# A minibinder on the surface of CoiA

The binder covers a patch of helices and loops toward the C-terminal end of competence protein CoiA from Bacillus subtilis, where aromatic side chains mix with polar and positively charged ones. The 63-residue binder has three helices and meets this surface with the first two and the loop between them.

Target sequence: MFHLLGAQQNQKLKRRRFFCPVCGGELAVKLGLQKAPHFAHKQNKSCAIDIEPESAYHLEGKRQLYVWLKTQRASPILEPYIRTINQRPDVMARIKEHMLAVEYQCATIAPDVFQKRTEGFKQEGIIPQWIMGYSRLKRTASSFYQLSTFHWQFINASPYRELICYCPERRSFLRLSHIIPFYTNHSYSSVQTIPIHRAGAGDLFFTEPKPSIQYSGWTKAIHRFRHKPHRFNSKETNRLRLLFYEKRQTPFSFLPTEVFVPVRKGAVFKSPVFVWQGFLYLFMTDLGGKRAPIRFSAVLQQCKLHIHNKNIALRSECSEECLSEAVKQYIDFLCKKGFLRETQKEVYVLNQPAGGIHSMQDLIERDRSCFIE

Starting binder: DPLAQQAAFARQDFKFYLTMGFSPEARRDFARHIERLADQLEREGRDGDLIRELRRFARELLA

Backbone model:
Amino acid sequence: MFHLLGAQQNQKLKRRRFFCPVCGGELAVKLGLQKAPHFAHKQNKSCAIDIEPESAYHLEGKRQLYVWLKTQRASPILEPYIRTINQRPDVMARIKEHMLAVEYQCATIAPDVFQKRTEGFKQEGIIPQWIMGYSRLKRTASSFYQLSTFHWQFINASPYRELICYCPERRSFLRLSHIIPFYTNHSYSSVQTIPIHRAGAGDLFFTEPKPSIQYSGWTKAIHRFRHKPHRFNSKETNRLRLLFYEKRQTPFSFLPTEVFVPVRKGAVFKSPVFVWQGFLYLFMTDLGGKRAPIRFSAVLQQCKLHIHNKNIALRSECSEECLSEAVKQYIDFLCKKGFLRETQKEVYVLNQPAGGIHSMQDLIERDRSCFIE
Amino acid sequence: DPLAQQAAFARQDFKFYLTMGFSPEARRDFARHIERLADQLEREGRDGDLIRELRRFARELLA
């Protein structure tokens, strides 16, 4: 158990002289009741670095992460100043041949500030490792989390598109991995809780975990959509809704199961899963109705066209490779389930559907059976 | 016109809510949505025929 300073230790700190590592000016120890202990300059001097007060939660989490990194033999340094980029990471550490800047983020951060810090560390050959506090994380259902633009900037900056959180009160990491968006701010993920005393830094930061997948939560999200589709009233969802009605005489609640495929690489899309898959589904079934071959390159080109026309939105910059992988995973799933059959390399034909859907109950049962491995 | 589009969607969906095995809870939720649309049209002084149609749909969903 890490102990806070007592009254006697507080008196010792007040008697010691402390100096700013940047300007050399003398610091005062501030031991107030409303803010965590911190340093402030004694004089009204211009200094390139201001020492800002921290919440008790953030300070304790940073302390626990520092101590943990010592047990990991990572030679951690608390709050070093890096002059070339004018940045002060919470903890800097070395794991194997890598230098890491461990950033413990408990409050909101402006996107341009986040980007500048991340790029600055990379410029110096330092790997930025962002860890979020628990207070910004909302669980909405089993394996479902509300992940906003704030969370996605951390996820997109991570090498495995994951979110690592730490809570000093629980002394545990929470790791969200294999994140699959259902709609813009609600995502399915594999979830691990890792007590800090059992956590290996090399494993946590440099190994992608195997997915822990139970698709019952995903299927329940589909069923919630089908019973309350009017909750989706964005321009993009309404455009798809109109097209399904016009082209397929299909009400939005009856969207085919095949537009709800949980593909891992689908995290590149900001649009709901049924939006980006819905547009591609319409294209493929149009070709299938004409008995025309479905070429992967044509499906990918349709996806790019919809992105250009703002029918489909991306979360961030996405390489052609990343987009291609997402579409390929979707098509591969459809082949696995017999909706498509590959007749030549990257050329498909639409298979005959088995039987009609006569009720919502039929459709719910089809959803359930489709996502059993 | 977003409100008119939502009313058109409600008209399209109404018959499916009655005939395709939606739960009583789903039908009640849809009826509430339709009543909110009708209330919004009324506040804007919009076409009274559409308002009457929407309120009829809500009553039929709850019957």

All structures and binding changes here come from computer prediction, with no laboratory measurement. Each step makes one or more substitutions in the running best, which is initially the starting binder.

## Around the target's His227 and Pro251

Q: Step 1 is p.Ala26Asn in helix 2, where the binder's alanine rests against the target's His227. How should this variant rank against the running best in predicted binding?

A: Far below it. The prediction finds no reliable placement on the target. A methyl group probably fits where a larger, polar amide cannot. Ala26 stays.

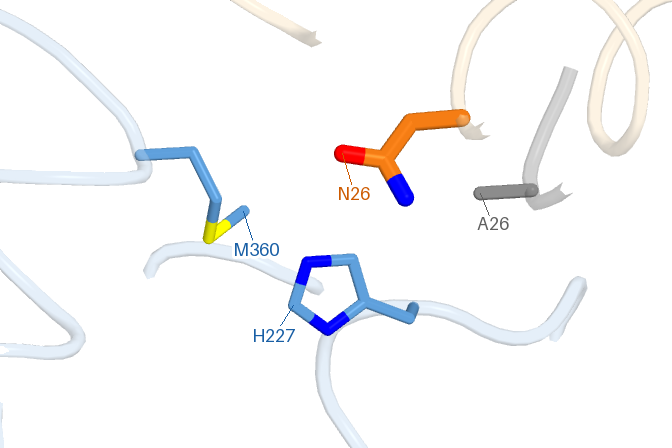
The p.Ala26Asn substitution beside the target's His227 and Met360, with the old side chain gray, the new one orange and target residues blue. Dashes in these pictures mark polar contacts in a single prediction; the discussion ignores those that don't recur across predictions.

Q: Step 2 combines p.Phe16Tyr, p.Ser23Glu and p.Phe57Asn. The binder's Phe16, in helix 1, lies on the target's Pro251; Ser23, in the loop, grazes the target's His227; and Phe57, in helix 3, has no lasting target contact. Is any binding penalty predicted?

A: None; the prediction is a bonus, and all three substitutions enter the running best. Each new residue touches much what its predecessor did, while the binder's unchanged Tyr17 gains a hydrogen bond to the backbone of the target's His227. A shift in seating may explain the gain, but no single substitution can be credited.

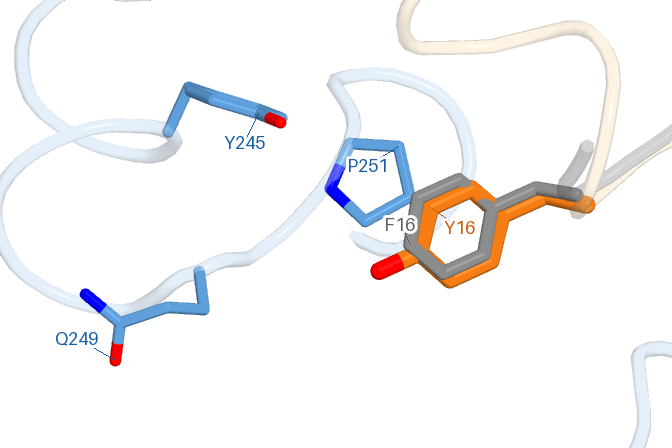
The p.Phe16Tyr substitution with the target's Tyr245, Gln249 and Pro251.

## Along helix 1 and into the loop

Q: Step 3 is p.Gln5Asn. The binder's Gln5, early in helix 1, leans on the target's Asn238 and hydrogen-bonds to it. True or false: relative to the running best, this is predicted to favor binding.

A: False; it is predicted to disfavor binding. Asn5 only brushes the target's Asn238, and the hydrogen bond is gone. The same amide on a chain one methylene shorter apparently lacks the reach. Gln5 stays.

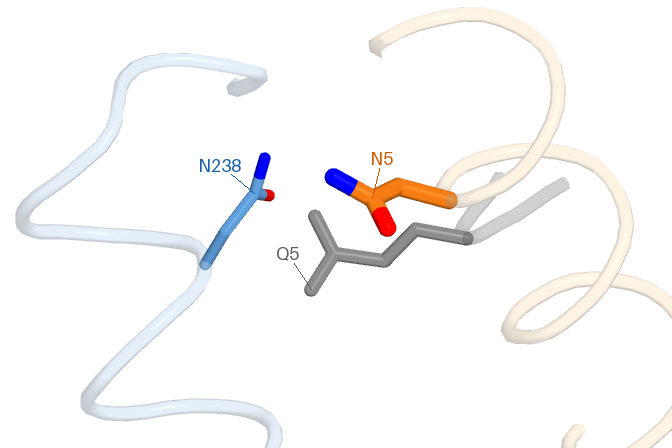
The p.Gln5Asn substitution beside the target's Asn238.

Q: Step 4 is p.Tyr17Phe, late in helix 1, where the binder's tyrosine hydrogen-bonds to the backbone of the target's His227. Would this variant be expected to outcompete the running best?

A: Yes, plausibly it would, and it becomes the running best. Phe17 gives up the hydrogen bond and settles against the target's Pro229, while the binder's Phe30 gains contact with the target's His230. Aromatic rings pack well on proline, and removing the hydroxyl may free this one to do so.

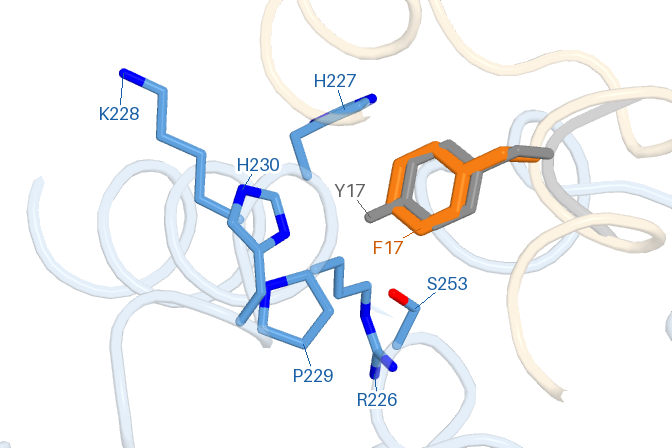
The p.Tyr17Phe substitution beside the target's Arg226 to His230 and Ser253.

Q: Step 5 is p.Phe17Met, replacing the binder ring that now sits on the target's Pro229. Where should this variant rank in predicted binding?

A: Far below the running best. Met17 holds no consistent target contact, and the binder's Asp29 stops packing against the target's Lys228. Hydrophobicity alone seems insufficient: a flexible chain lacks the flat face that tyrosine and phenylalanine share. Phe17 stays.

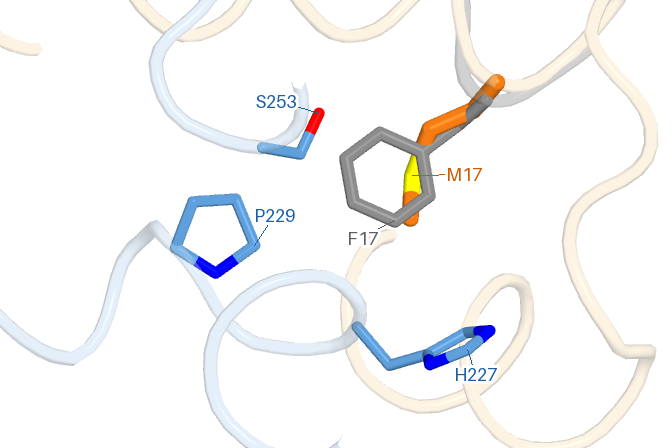
The p.Phe17Met substitution with the target's His227, Pro229 and Ser253.

Q: Step 6 is p.Glu23His in the loop, where the binder's glutamate only skims the target's His227. Does the prediction show any binding penalty?

A: None, and no real bonus either, so Glu23 stays. His23 is just as peripheral, which probably explains the tolerance. The backbone at binder positions 12 and 13 gains hydrogen bonds to the target's Tyr245, with no evident benefit.

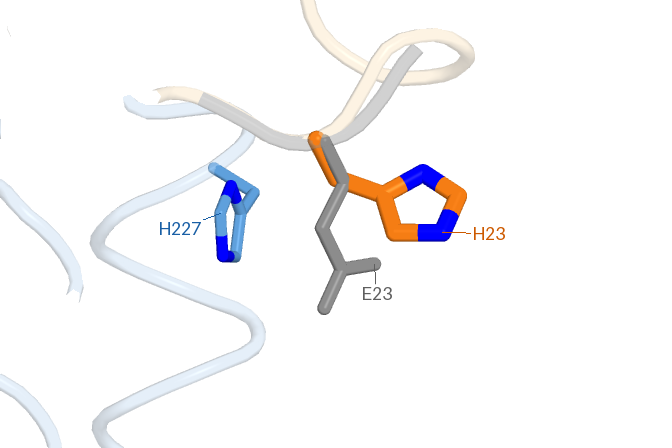
The p.Glu23His substitution near the target's His227.

## Facing the target's Arg241 and Tyr245

Q: Step 7 combines p.Gln12Glu, p.Asp13Leu and p.Asp29Ser. In helix 1, the binder's Gln12 rests on the target's Tyr245, while Asp13 hydrogen-bonds to that tyrosine and forms a salt bridge with the target's Arg241. In helix 2, Asp29 lies against the target's Lys228 and hydrogen-bonds to its His230. True or false: this set is predicted to favor binding over the running best.

A: False; it is predicted to disfavor binding strongly, and is dropped. No dependable complex emerges. Removing carboxylates that face basic residues is a likely cause, though the effects of the three substitutions cannot be separated.

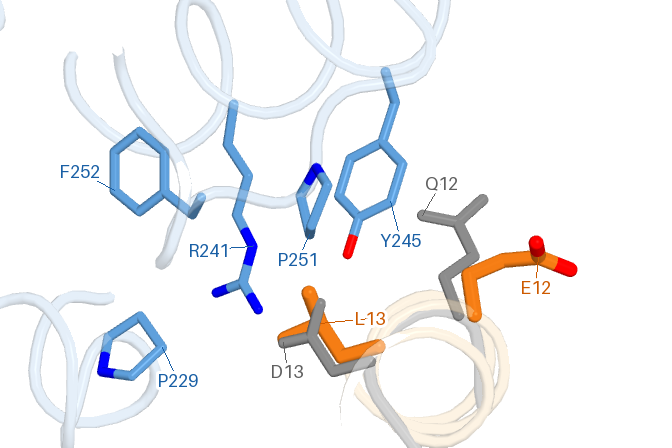
The p.Asp13Leu and p.Gln12Glu substitutions, laid onto the earlier design's pose near the target's Arg241, Tyr245 and Pro251.

Q: Step 8 combines p.Gln6Tyr, p.Phe9Arg and p.Phe30His. In helix 1, the binder's Gln6 touches and hydrogen-bonds to the target's Asn233, and Phe9 nestles against the target's Asn238, Arg241 and Tyr245. In helix 2, Phe30 contacts the target's His230. Would the variant be expected to outcompete the running best?

A: No, plausibly it would lose by a wide margin, and it is set aside. Its position on the target is uncertain. Arg9 would bring a positive charge close to the target's Arg241, but either accompanying substitution could also be responsible.

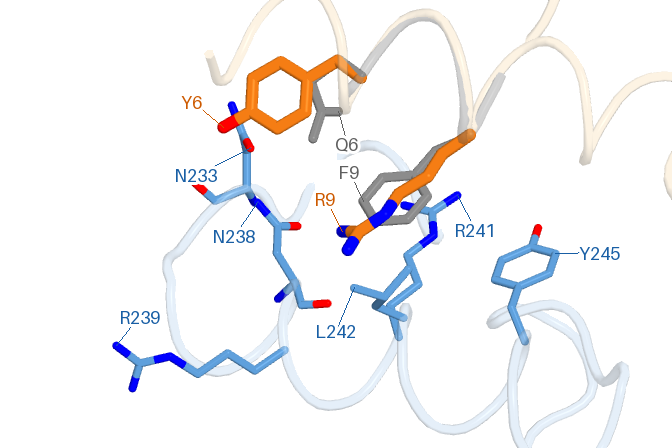
The p.Phe9Arg and p.Gln6Tyr substitutions, laid onto the earlier design's pose near the target's Asn233, Asn238, Arg241 and Tyr245.

## The loop and the helix 1 face

Q: Step 9 is p.Met20Tyr in the loop. The binder's Met20 packs against the target's Phe254 and His358, and its backbone hydrogen-bonds to that of the target's Met360. How should the variant rank in predicted binding?

A: Far below the running best, with no convincing bound arrangement. Methionine can bend to fit between neighbors, whereas a rigid, bulky phenol may push the loop away and break the backbone pairing. Met20 stays.

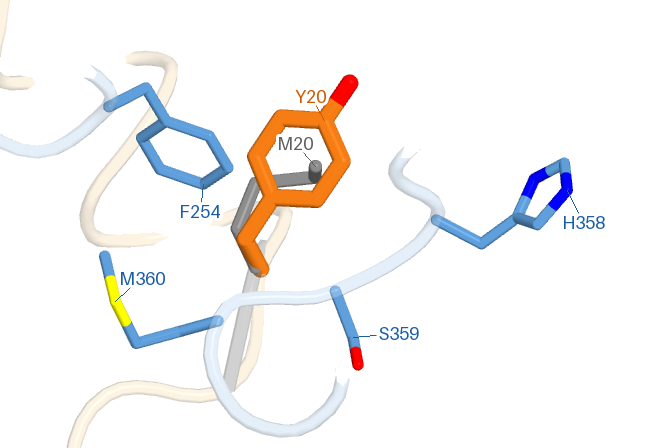
The p.Met20Tyr substitution among the target's Phe254, His358, Ser359 and Met360.

Q: Step 10 is p.Phe9Trp, enlarging the binder ring that meets the target's Asn238, Arg241 and Tyr245. Is a binding penalty predicted?

A: Yes, a penalty is predicted, so Phe9 stays. Trp9 keeps the target's Asn238 and Arg241 but loses Tyr245. The binder's Gln5 also loses its hydrogen bond to the target's Asn238, and Met20 its contact with the target's His358. The larger ring may tilt the whole binder.

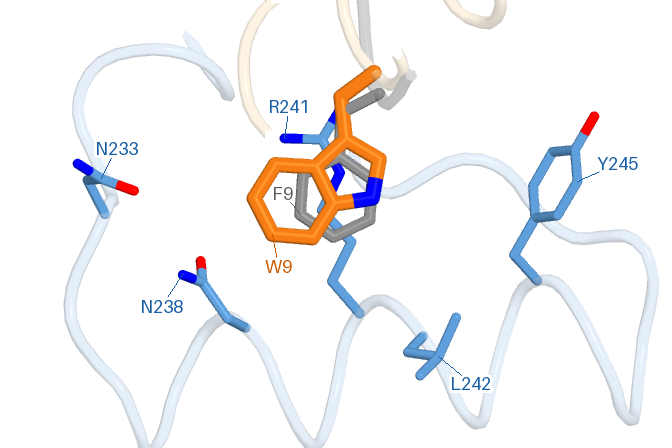
The p.Phe9Trp substitution with the target's Asn238, Arg241, Leu242 and Tyr245.

Q: Step 11 is p.Phe9Val, putting a smaller side chain against the same target residues. True or false: relative to the running best, this is predicted to favor binding.

A: False; the predicted loss is large, and the binder finds no well-defined position. Valine is probably too short to span the site, and its branching suits helices poorly. Together with the tryptophan result, this suggests a site sized for phenylalanine, which stays.

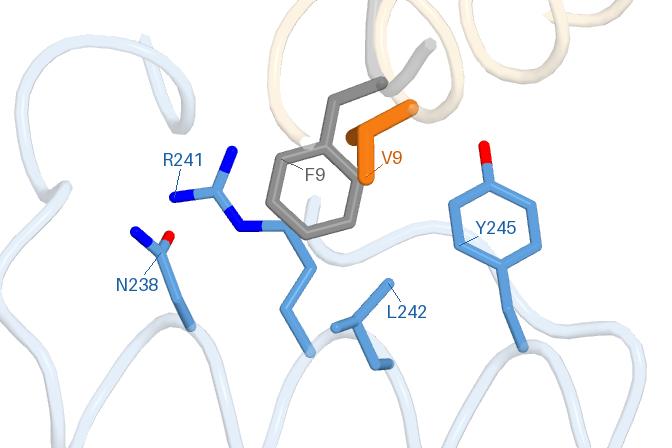
The p.Phe9Val substitution facing the target's Asn238, Arg241, Leu242 and Tyr245.

## From the loop to helix 2

Q: Step 12 combines p.Met20Leu, p.Phe22Lys and p.Asp29Asn. In the loop, the binder's Met20 touches the target's Phe254, His358 and Met360 backbone, and Phe22 sits among the target's His227, Ser253, Phe254 and Met360. Asp29 meets the target's Lys228 and His230. Would this variant be expected to outcompete the running best?

A: No, plausibly it would lose heavily, and it is not kept. The prediction cannot place it with confidence. Putting a charge into a largely nonpolar cluster could be costly, as could branching at position 20 or neutralizing position 29; this step cannot tell them apart.

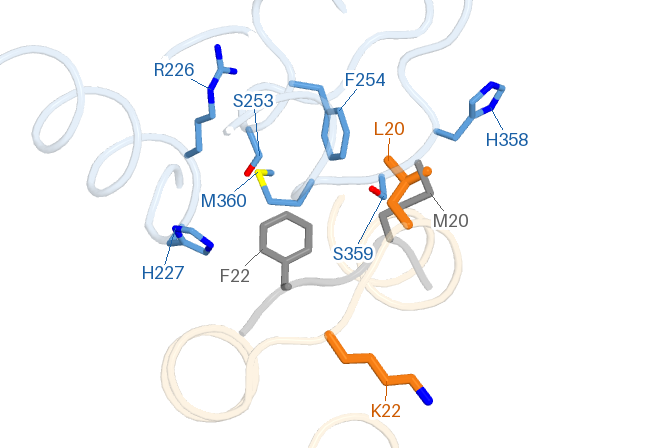
The p.Met20Leu and p.Phe22Lys substitutions, laid onto the earlier design's pose near the target's His227, Phe254, His358 and Met360.

Q: Step 13 is p.Asp29Leu alone. The binder's aspartate packs against the target's Lys228 and hydrogen-bonds to its His230. Where should the variant rank in predicted binding?

A: Far below the running best, without a trustworthy bound structure. Leucine can neither hydrogen-bond through its side chain nor complement lysine's charge. This spot likely wants a carboxylate, consistent with the poor predictions for the combinations containing Ser29 or Asn29. Asp29 stays.

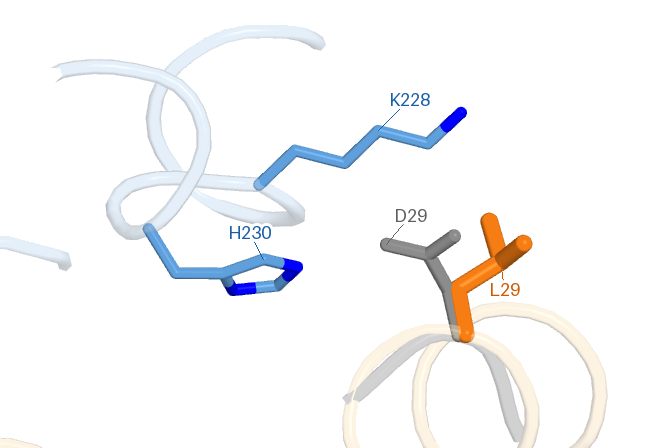
The p.Asp29Leu substitution beside the target's Lys228 and His230.

## Beside the target's Tyr245

Q: Step 14 is p.Gln12Arg in helix 1, where the binder's glutamine lies against the target's Tyr245. Any predicted binding penalty?

A: None; a bonus is predicted, and the variant becomes the running best. Arg12 still rests on the target's Tyr245. The binder's Phe9 now also reaches the target's Leu242, while Phe30 leaves the target's His230. Arginine's long chain and flat cationic tip may suit the tyrosine ring better, although the contacts do not establish that.

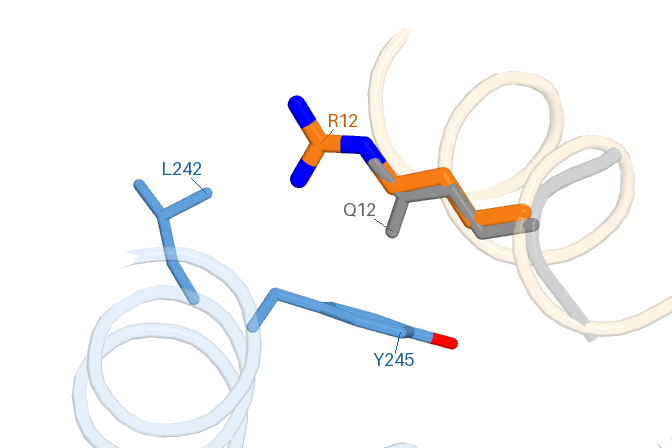
The p.Gln12Arg substitution with the target's Leu242 and Tyr245.

## The whole interface

The best design overall comes from step 14 and carries p.Gln12Arg, p.Phe16Tyr, p.Tyr17Phe, p.Ser23Glu and p.Phe57Asn. It is predicted to bind far better than the starting binder, with a confidently modelled interface.

Final binder: DPLAQQAAFARRDFKYFLTMGFEPEARRDFARHIERLADQLEREGRDGDLIRELRRNARELLA

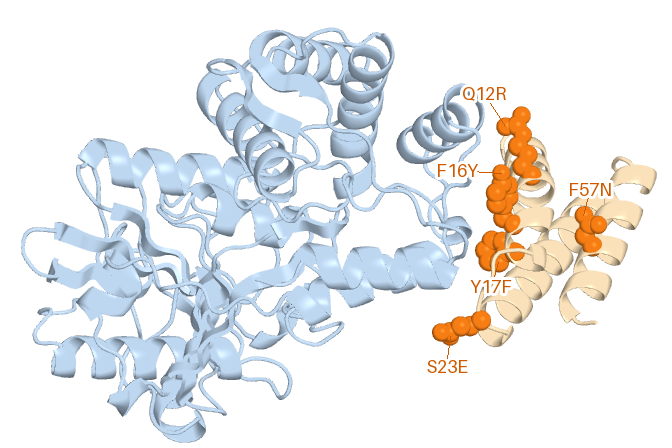
The final complex, with the target pale blue, the binder pale orange and side chains that differ from the start shown as orange spheres.

Along helix 1, the predictions favor glutamine at position 5 to reach the target's Asn238, phenylalanine at 9 to fill the site bordered by its Arg241, Leu242 and Tyr245, arginine at 12 against that tyrosine, and phenylalanine at 17 on its Pro229. Elsewhere they favor flexible methionine at 20 beside the target's Phe254, small alanine at 26 against its His227, and aspartate at 29 to salt-bridge with its Lys228 and hydrogen-bond to its His230.

Other contacts in the final model are not tested individually. The binder's Gln6 hydrogen-bonds to the target's Asn233, Asp13 pairs with its Arg241, and Tyr16 covers its Pro251 while hydrogen-bonding to its Gln249 backbone. The binder's Phe22 and His33 rest against the target's Phe254 and His230, respectively. Position 23 appears more forgiving.

The predictions argue against shortening position 5, resizing 9, removing the ring at 17, adding bulk at 20 or 26, and replacing the carboxylate at 29 with a hydrophobic side chain.